The target is a DUF2158 domain-containing protein from Bradyrhizobium.

Target sequence: MELKAGDIVMLKSGGQPLTVANVKGDDVICLWMGVEGDLFRETLPLAVLERLEEVDEDDDDEDDEDEE

Starting nanobody, numbered sequentially along the chain: QLQLVESGGGLVQPGGSLRLSCEASGFPSPPELMYWYRQAPGKQRELVAFIFSNGYPHYADSVKGRFTISRDNAKNTVYLQMNSLRPEDTAIYYCVTWEVSGRRLGYYWGKGTPVTVSS

Folding the sequences together gives this model.
Amino acid sequence: MELKAGDIVMLKSGGQPLTVANVKGDDVICLWMGVEGDLFRETLPLAVLERLEEVDEDDDDEDDEDEE
Amino acid sequence: QLQLVESGGGLVQPGGSLRLSCEASGFPSPPELMYWYRQAPGKQRELVAFIFSNGYPHYADSVKGRFTISRDNAKNTVYLQMNSLRPEDTAIYYCVTWEVSGRRLGYYWGKGTPVTVSS
């Protein structure tokens, strides 16, 4: 898995999306906002992160709530 | 419907300045994160900067010290002040945000605003 600044990841254990600020080898600097607007910054190992599946804005995947 | 519309691009001489704007519409609240990306002809898209809803910015190394990202949540608008422009800053600049549902990530991209830095 190759990450770069701006990418959105999640801990493999779950939780909120994290934004990648920088990658230094296997150390990933992640940013997120808390519910009160505080900014959090942590360096996390690459091994505990996973990339979310991207969906283009022109894809029909955004219609997954269509009724049958 | 959710929509991002960029403006402020144009032709400028090296060393000049431009201020880009991106207006977000249809979002029920200000997006947590707003990005500027750019793409030059024949190159991959690259991050320029992003900003959290609390105003905290992040910059790519190539623009740090020359560009300033800011936002006005009351207007649902993000700005990019570009100073000391260089020919290598020539690109189409895109405003971007995202939405997560489960483990699926959906990006919203504006149509882009072209910037040309040339004498």
């Amino acid at each position: 898995m190759e990450l770069k600044a701006g990418d959105i990841v999640m801990l493999k254990s779950g939780g909120q999306p994290l934004t990648v600020a920088n990658v230094k080898g296997d150390d990933v600097i992640c940013l997120w906002m808390g519910v009160e607007g505080d900014l959090f910054r942590e360096t996390l190992p690459l091994a505990v992160l996973e990339r979310l599946e991207e969906v283009d804005e022109d894809d029909d995947d955004e219609d997954d709530e269509d009724e049958e | 419907q959710l929509q991002l519309v960029e403006s402020g691009g144009g032709l400028v001489q090296p060393g000049g300045s431009l201020r880009l704007s991106c207006e977000a519409s249809g979002f029920p609240s200000p997006p947590e994160l707003m990005y500027w990306y750019r793409q030059a002809p024949g190159k991959q898209r690259e991050l320029v900067a992003f900003i959290f809803s609390n105003g905290y910015p992040h910059y790519a190394d190539s623009v740090k010290g020359r560009f300033t990202i800011s936002r006005d949540n009351a207007k649902n608008t993000v700005y990019l002040q570009m100073n000391s422009l260089r020919p290598e800053d020539t690109a189409i600049y895109y405003c971007v945000t995202w939405e997560v549902s489960g483990r699926r990530l959906g990006y919203y991209w504006g149509k882009g605003t072209p910037v040309t830095v040339s004498s």

All structures here are computed, and every binding outcome is judged from those models rather than measured.

The first round tries L105G, and all told, this variant is predicted to bind far more weakly than the start. In CDR3, L105 lies against target I8, L52 and E54, while its backbone pairs with target E53 and V55. The variant cannot be placed reliably, but glycine presumably empties a hydrophobic site and loosens the paired backbone. The start remains the running best.

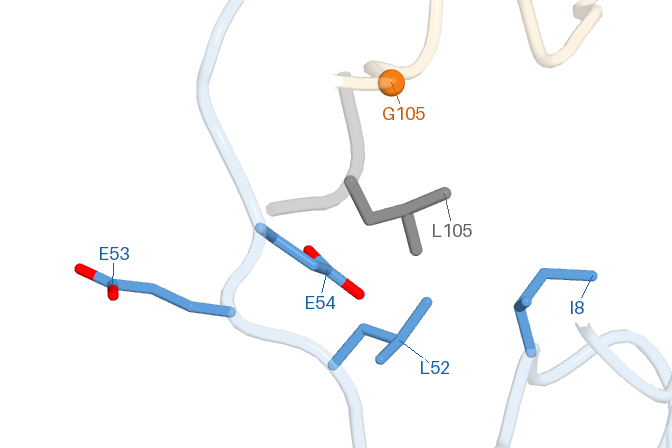
L105G overlaid on the earlier pose near target I8, L52, E53 and E54, with the old side chain gray, the new residue orange and the target blue. Throughout, dashed lines are the polar contacts of just the one model drawn; the text goes by what most predictions agree on, which may be fewer bonds.

The predicted outcome for E32Y+F52L, against the running best, is a loss. E32 in CDR1 touches target M33, and F52 in CDR2 covers target L31, W32, M33 and L39. Leucine may cover that patch less well, or tyrosine may crowd its edge, but with an uncertain model and two substitutions we cannot assign blame.

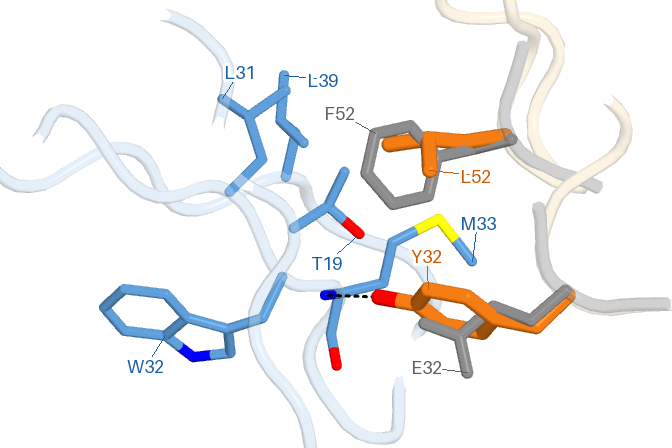
E32Y+F52L beside target L31, W32, M33 and L39.

The R103M+R104H variant shows poorer predicted binding. These CDR3 arginines form salt bridges, R103 with target E50 and R104 with target E53, and between them touch target M10, L52 and V55. No dependable pose emerges, though giving up two positive charges beside an acidic stretch is a plausible cost.

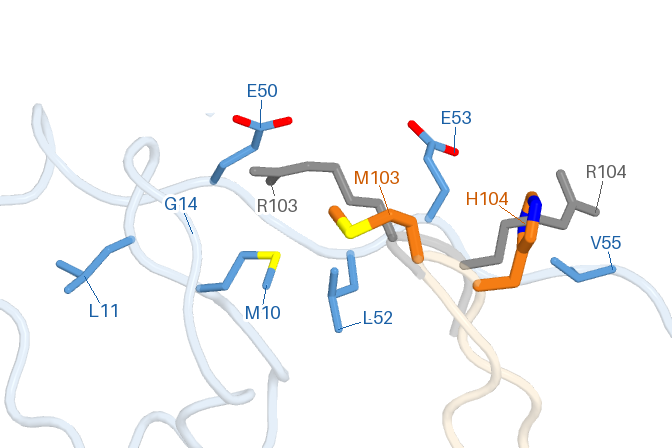
R103M+R104H with target M10, E50, L52, E53 and V55.

Computed affinity after S53I is essentially unchanged. S53 in CDR2 only grazes target M33, and isoleucine does the same, so the added hydrophobic bulk apparently finds little to bury against. Serine stays.

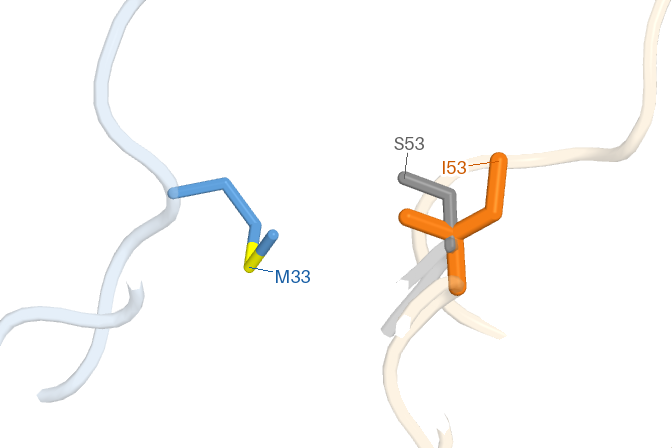
S53I next to target M33.

Overall, F50R is expected to bind much more weakly. F50 in CDR2 rests on target G6, T19 and L31, an uncharged strand surface well suited to a flat ring. The arginine variant has no trustworthy pose, but it would likely put a charge there with nothing to compensate for it.

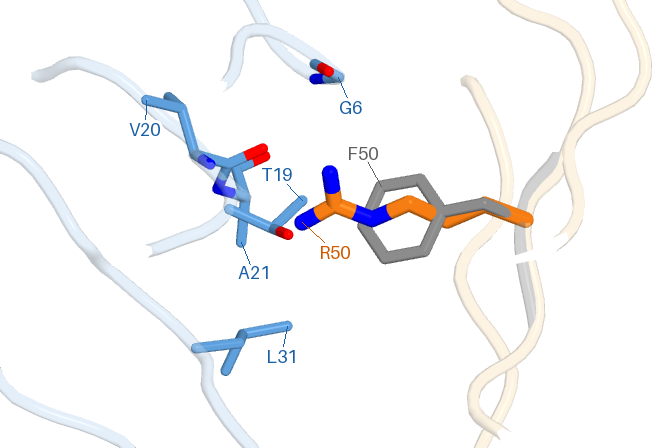
F50R superimposed on the earlier pose, with target G6, T19, A21 and L31.

For F52K, the modelled result against the running best is a large loss. Where the binder would sit is unclear. Lysine is long enough to span the phenylalanine's site, but its charged tip is probably unwelcome among target L31, W32, M33 and L39.

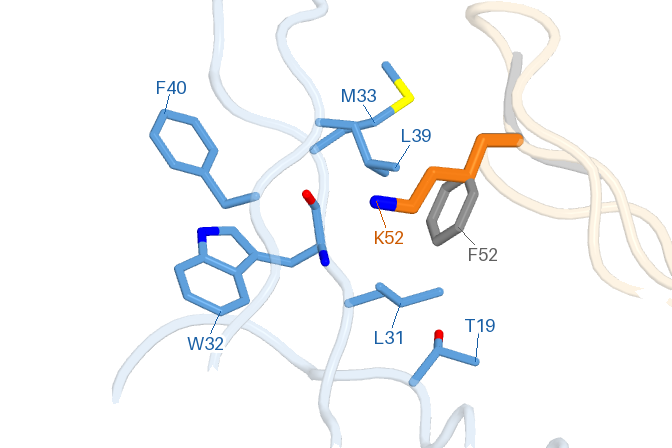
F52K laid onto the earlier pose, facing target L31, W32, M33 and L39.

The S53V variant shows about the same predicted binding and is not kept. Like serine and isoleucine, valine merely brushes target M33. The neighbouring binder N54 loses its hydrogen bond to the backbone of target G37, which suggests that this bond contributes little.

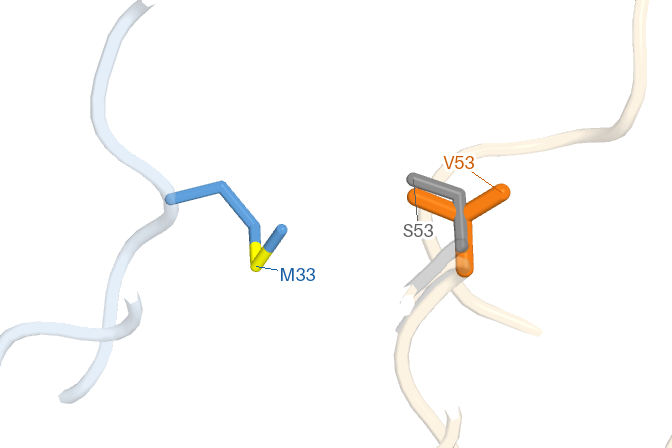
S53V alongside target M33.

Predicted affinity improves with F52M, which becomes the running best. Methionine meets the same target L31, W32, M33 and L39, and I suspect that a flexible, uncharged chain fits them more comfortably than a rigid ring. Nearby, binder Y56 picks up target L31, and binder H58 trades its packing and hydrogen bond at target A21 for contact with target A5. Binder N54 again loses its bond to target G37.

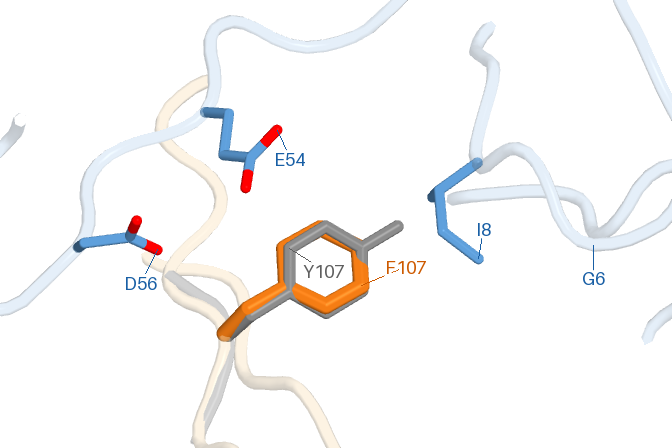
F52M among target L31, W32, M33 and L39.

On that background, L33F is predicted to bind far more weakly. L33 in CDR1 sits against target T19, which binder F50 also touches. The variant's placement is unresolved, so it is only an inference that the larger ring does not fit there.

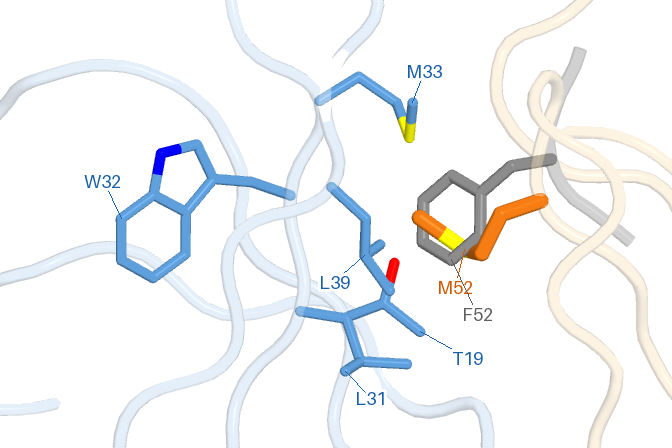
L33F near target I8, T19, L31 and W32.

The computed outcome for G106R, relative to the running best, is a gain, and it is carried forward. This CDR3 glycine has no consistent contact, whereas arginine lies against target V55 and hydrogen-bonds to the backbone of target D56. Binder R103 and L105 also gain backbone bonds to target E53. Replacing glycine may steady the loop, and a positive charge should suit the acidic tail.

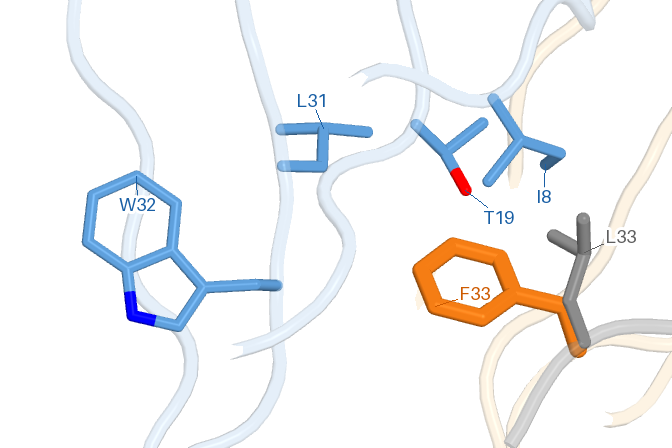
G106R with target V55, D56 and D58.

The N54I variant shows much poorer modelled binding. N54 in CDR2 touches target M33, and isoleucine keeps that contact while adding target G37 and L39. The contacts therefore do not explain the loss. Perhaps the loop needs a backbone shape that asparagine adopts more readily than a β-branched residue.

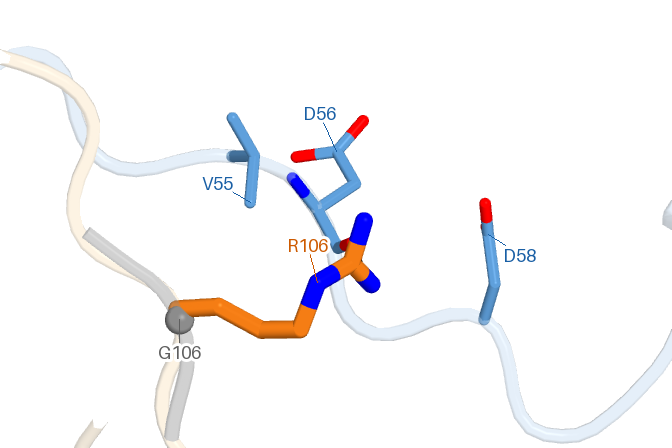
N54I against target M33, G37 and L39.

Expected affinity after L105N+Y108H is sharply reduced. Binder L105 covers target I8 and L52, whereas Y108, also in CDR3, only skims target E57. The variant yields no reliable complex. Given the glycine result, losing the leucine is the likelier cause, although this round does not separate the two.

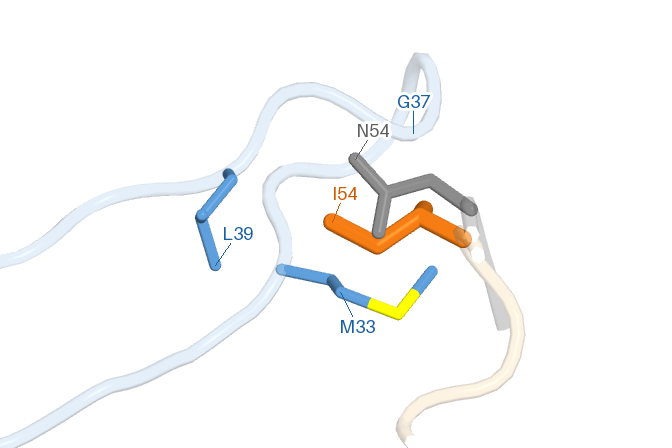
L105N beside target I8, L52, E53 and E54.

Taken together, H58V+W98I is predicted to bind more strongly and becomes the running best. In CDR2, H58 touches target A5 and A21 at this stage, and valine keeps only A21. In CDR3, W98 touches target I8 and P17, and isoleucine keeps only I8. Hydrogen bonds from binder R103 to target E53 and binder R106 to target D56 also disappear. A sparser set of contacts does not explain a gain; compact side chains may seat better, but neither substitution can be credited alone.

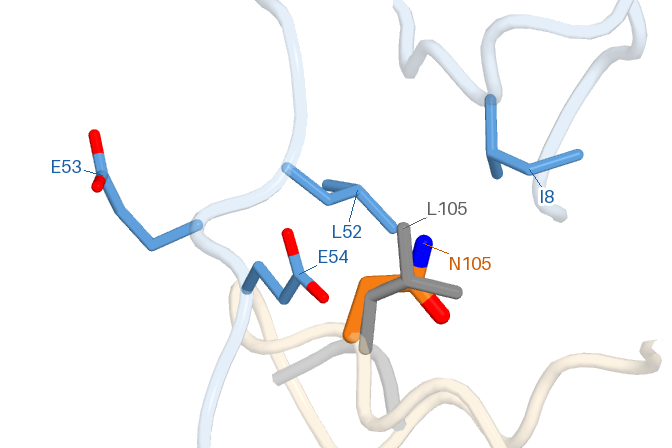
H58V near target A5, A21 and L31.

Compared with the running best, Y56I+Y107N is a large predicted loss. Y56 in CDR2 spans target L31 and L39, while isoleucine reaches only L39. In CDR3, asparagine keeps the contact of Y107 with target E54 and adds hydrogen bonds to it. Those bonds apparently cannot make up for the loss of one or both rings.

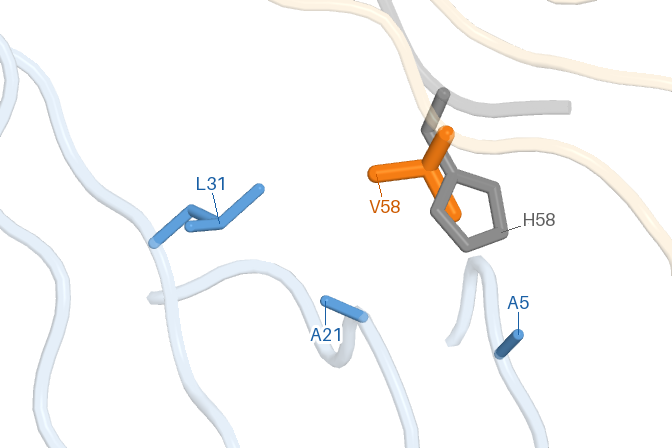
Y56I with target L31, L39 and R41.

The R103Y+Y107I variant shows weaker computed binding. Tyrosine at binder 103 retains target M10 and adds target L52 but forfeits the salt bridge to target E50. Isoleucine at binder 107 still touches target E54, as binder L105 now does too. The missing charge would fit the earlier arginine result, but either substitution could be responsible.

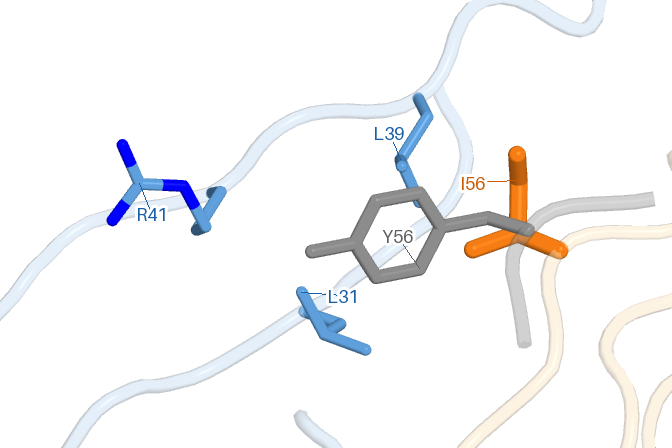
R103Y facing target M10, E50 and L52.

Modelled affinity after F50A+N54L is greatly reduced, and the binder cannot be confidently positioned. Alanine removes the ring that covers target G6, T19 and L31, while leucine replaces the asparagine beside target M33. Both positions have fared badly under other single substitutions, so both may contribute.

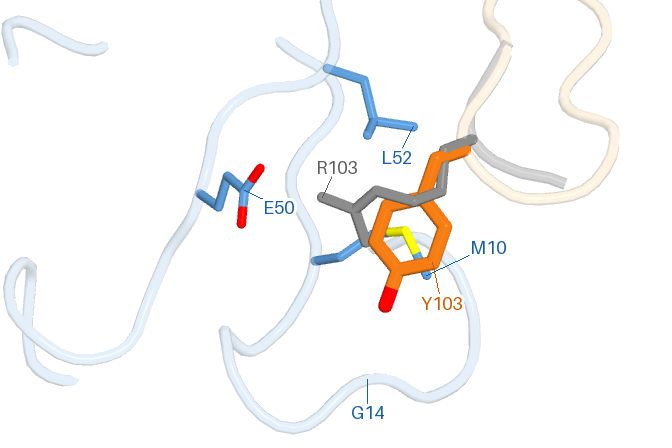
N54L overlaid on the earlier pose, near target M33, G37, D38 and L39.

All told, E32D+L105I is predicted to bind more weakly. The shorter aspartate loses steady contact with target M33. Isoleucine keeps target I8 and L52 and adds target E54, and both it and binder R103 regain backbone bonds to target E53. The lost CDR1 contact or the altered branching could outweigh these additions, but the contacts do not settle it.

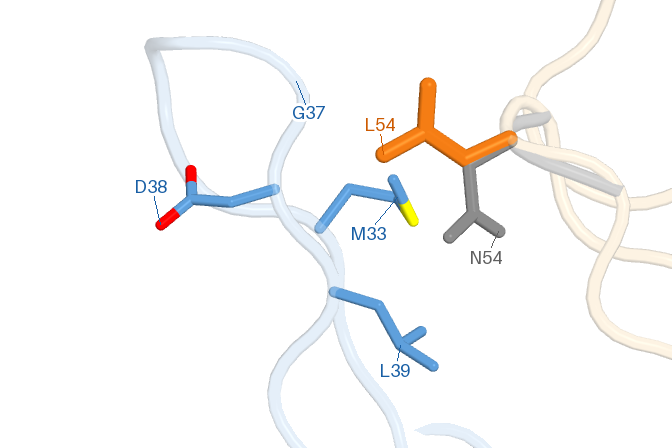
L105I among target I8, L52, E53 and E54.



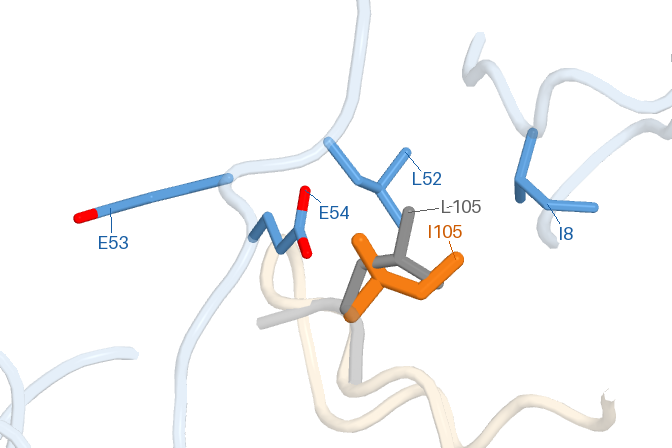
The best design overall carries F52M+H58V+W98I+G106R and is predicted to bind far better than the start, with a confidently modelled interface.

Its sequence: QLQLVESGGGLVQPGGSLRLSCEASGFPSPPELMYWYRQAPGKQRELVAFIMSNGYPVYADSVKGRFTISRDNAKNTVYLQMNSLRPEDTAIYYCVTIEVSGRRLRYYWGKGTPVTVSS

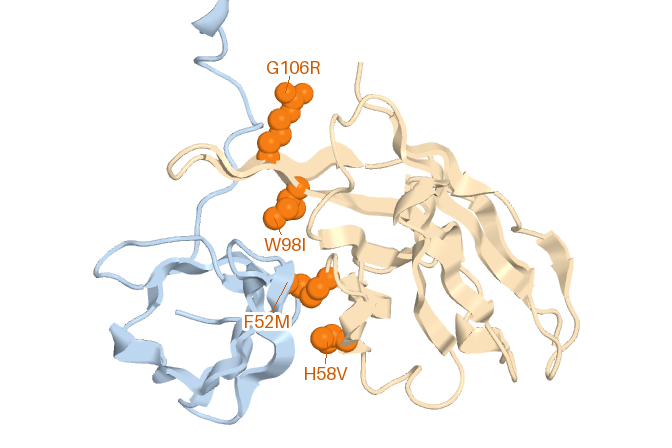
The whole final complex, with the target pale blue, the binder pale orange and the side chains that differ from the start as orange spheres.

The predictions favor a binder that covers the target's strands with well-fitted, uncharged side chains. That means phenylalanine at binder 50 over target G6, T19 and L31, methionine at binder 52 on the patch around target M33, and leucine at binder 33 against target T19. Binder V58 and I98 are favored as a pair, and the evidence for keeping binder E32 and Y56 likewise comes only from paired substitutions.

Along the target's acidic end, the models favor leucine at binder 105 over target I8 and L52, tyrosine at binder 107 beside target E54, arginine at binder 106, and probably binder R103 opposite target E50. They disfavor positive charge at binder 50 or 52, a ring at 33, glycine at 105 and isoleucine in place of N54, while binder 53 is indifferent to the substitutions tried. Added contacts alone are a poor guide to predicted binding here.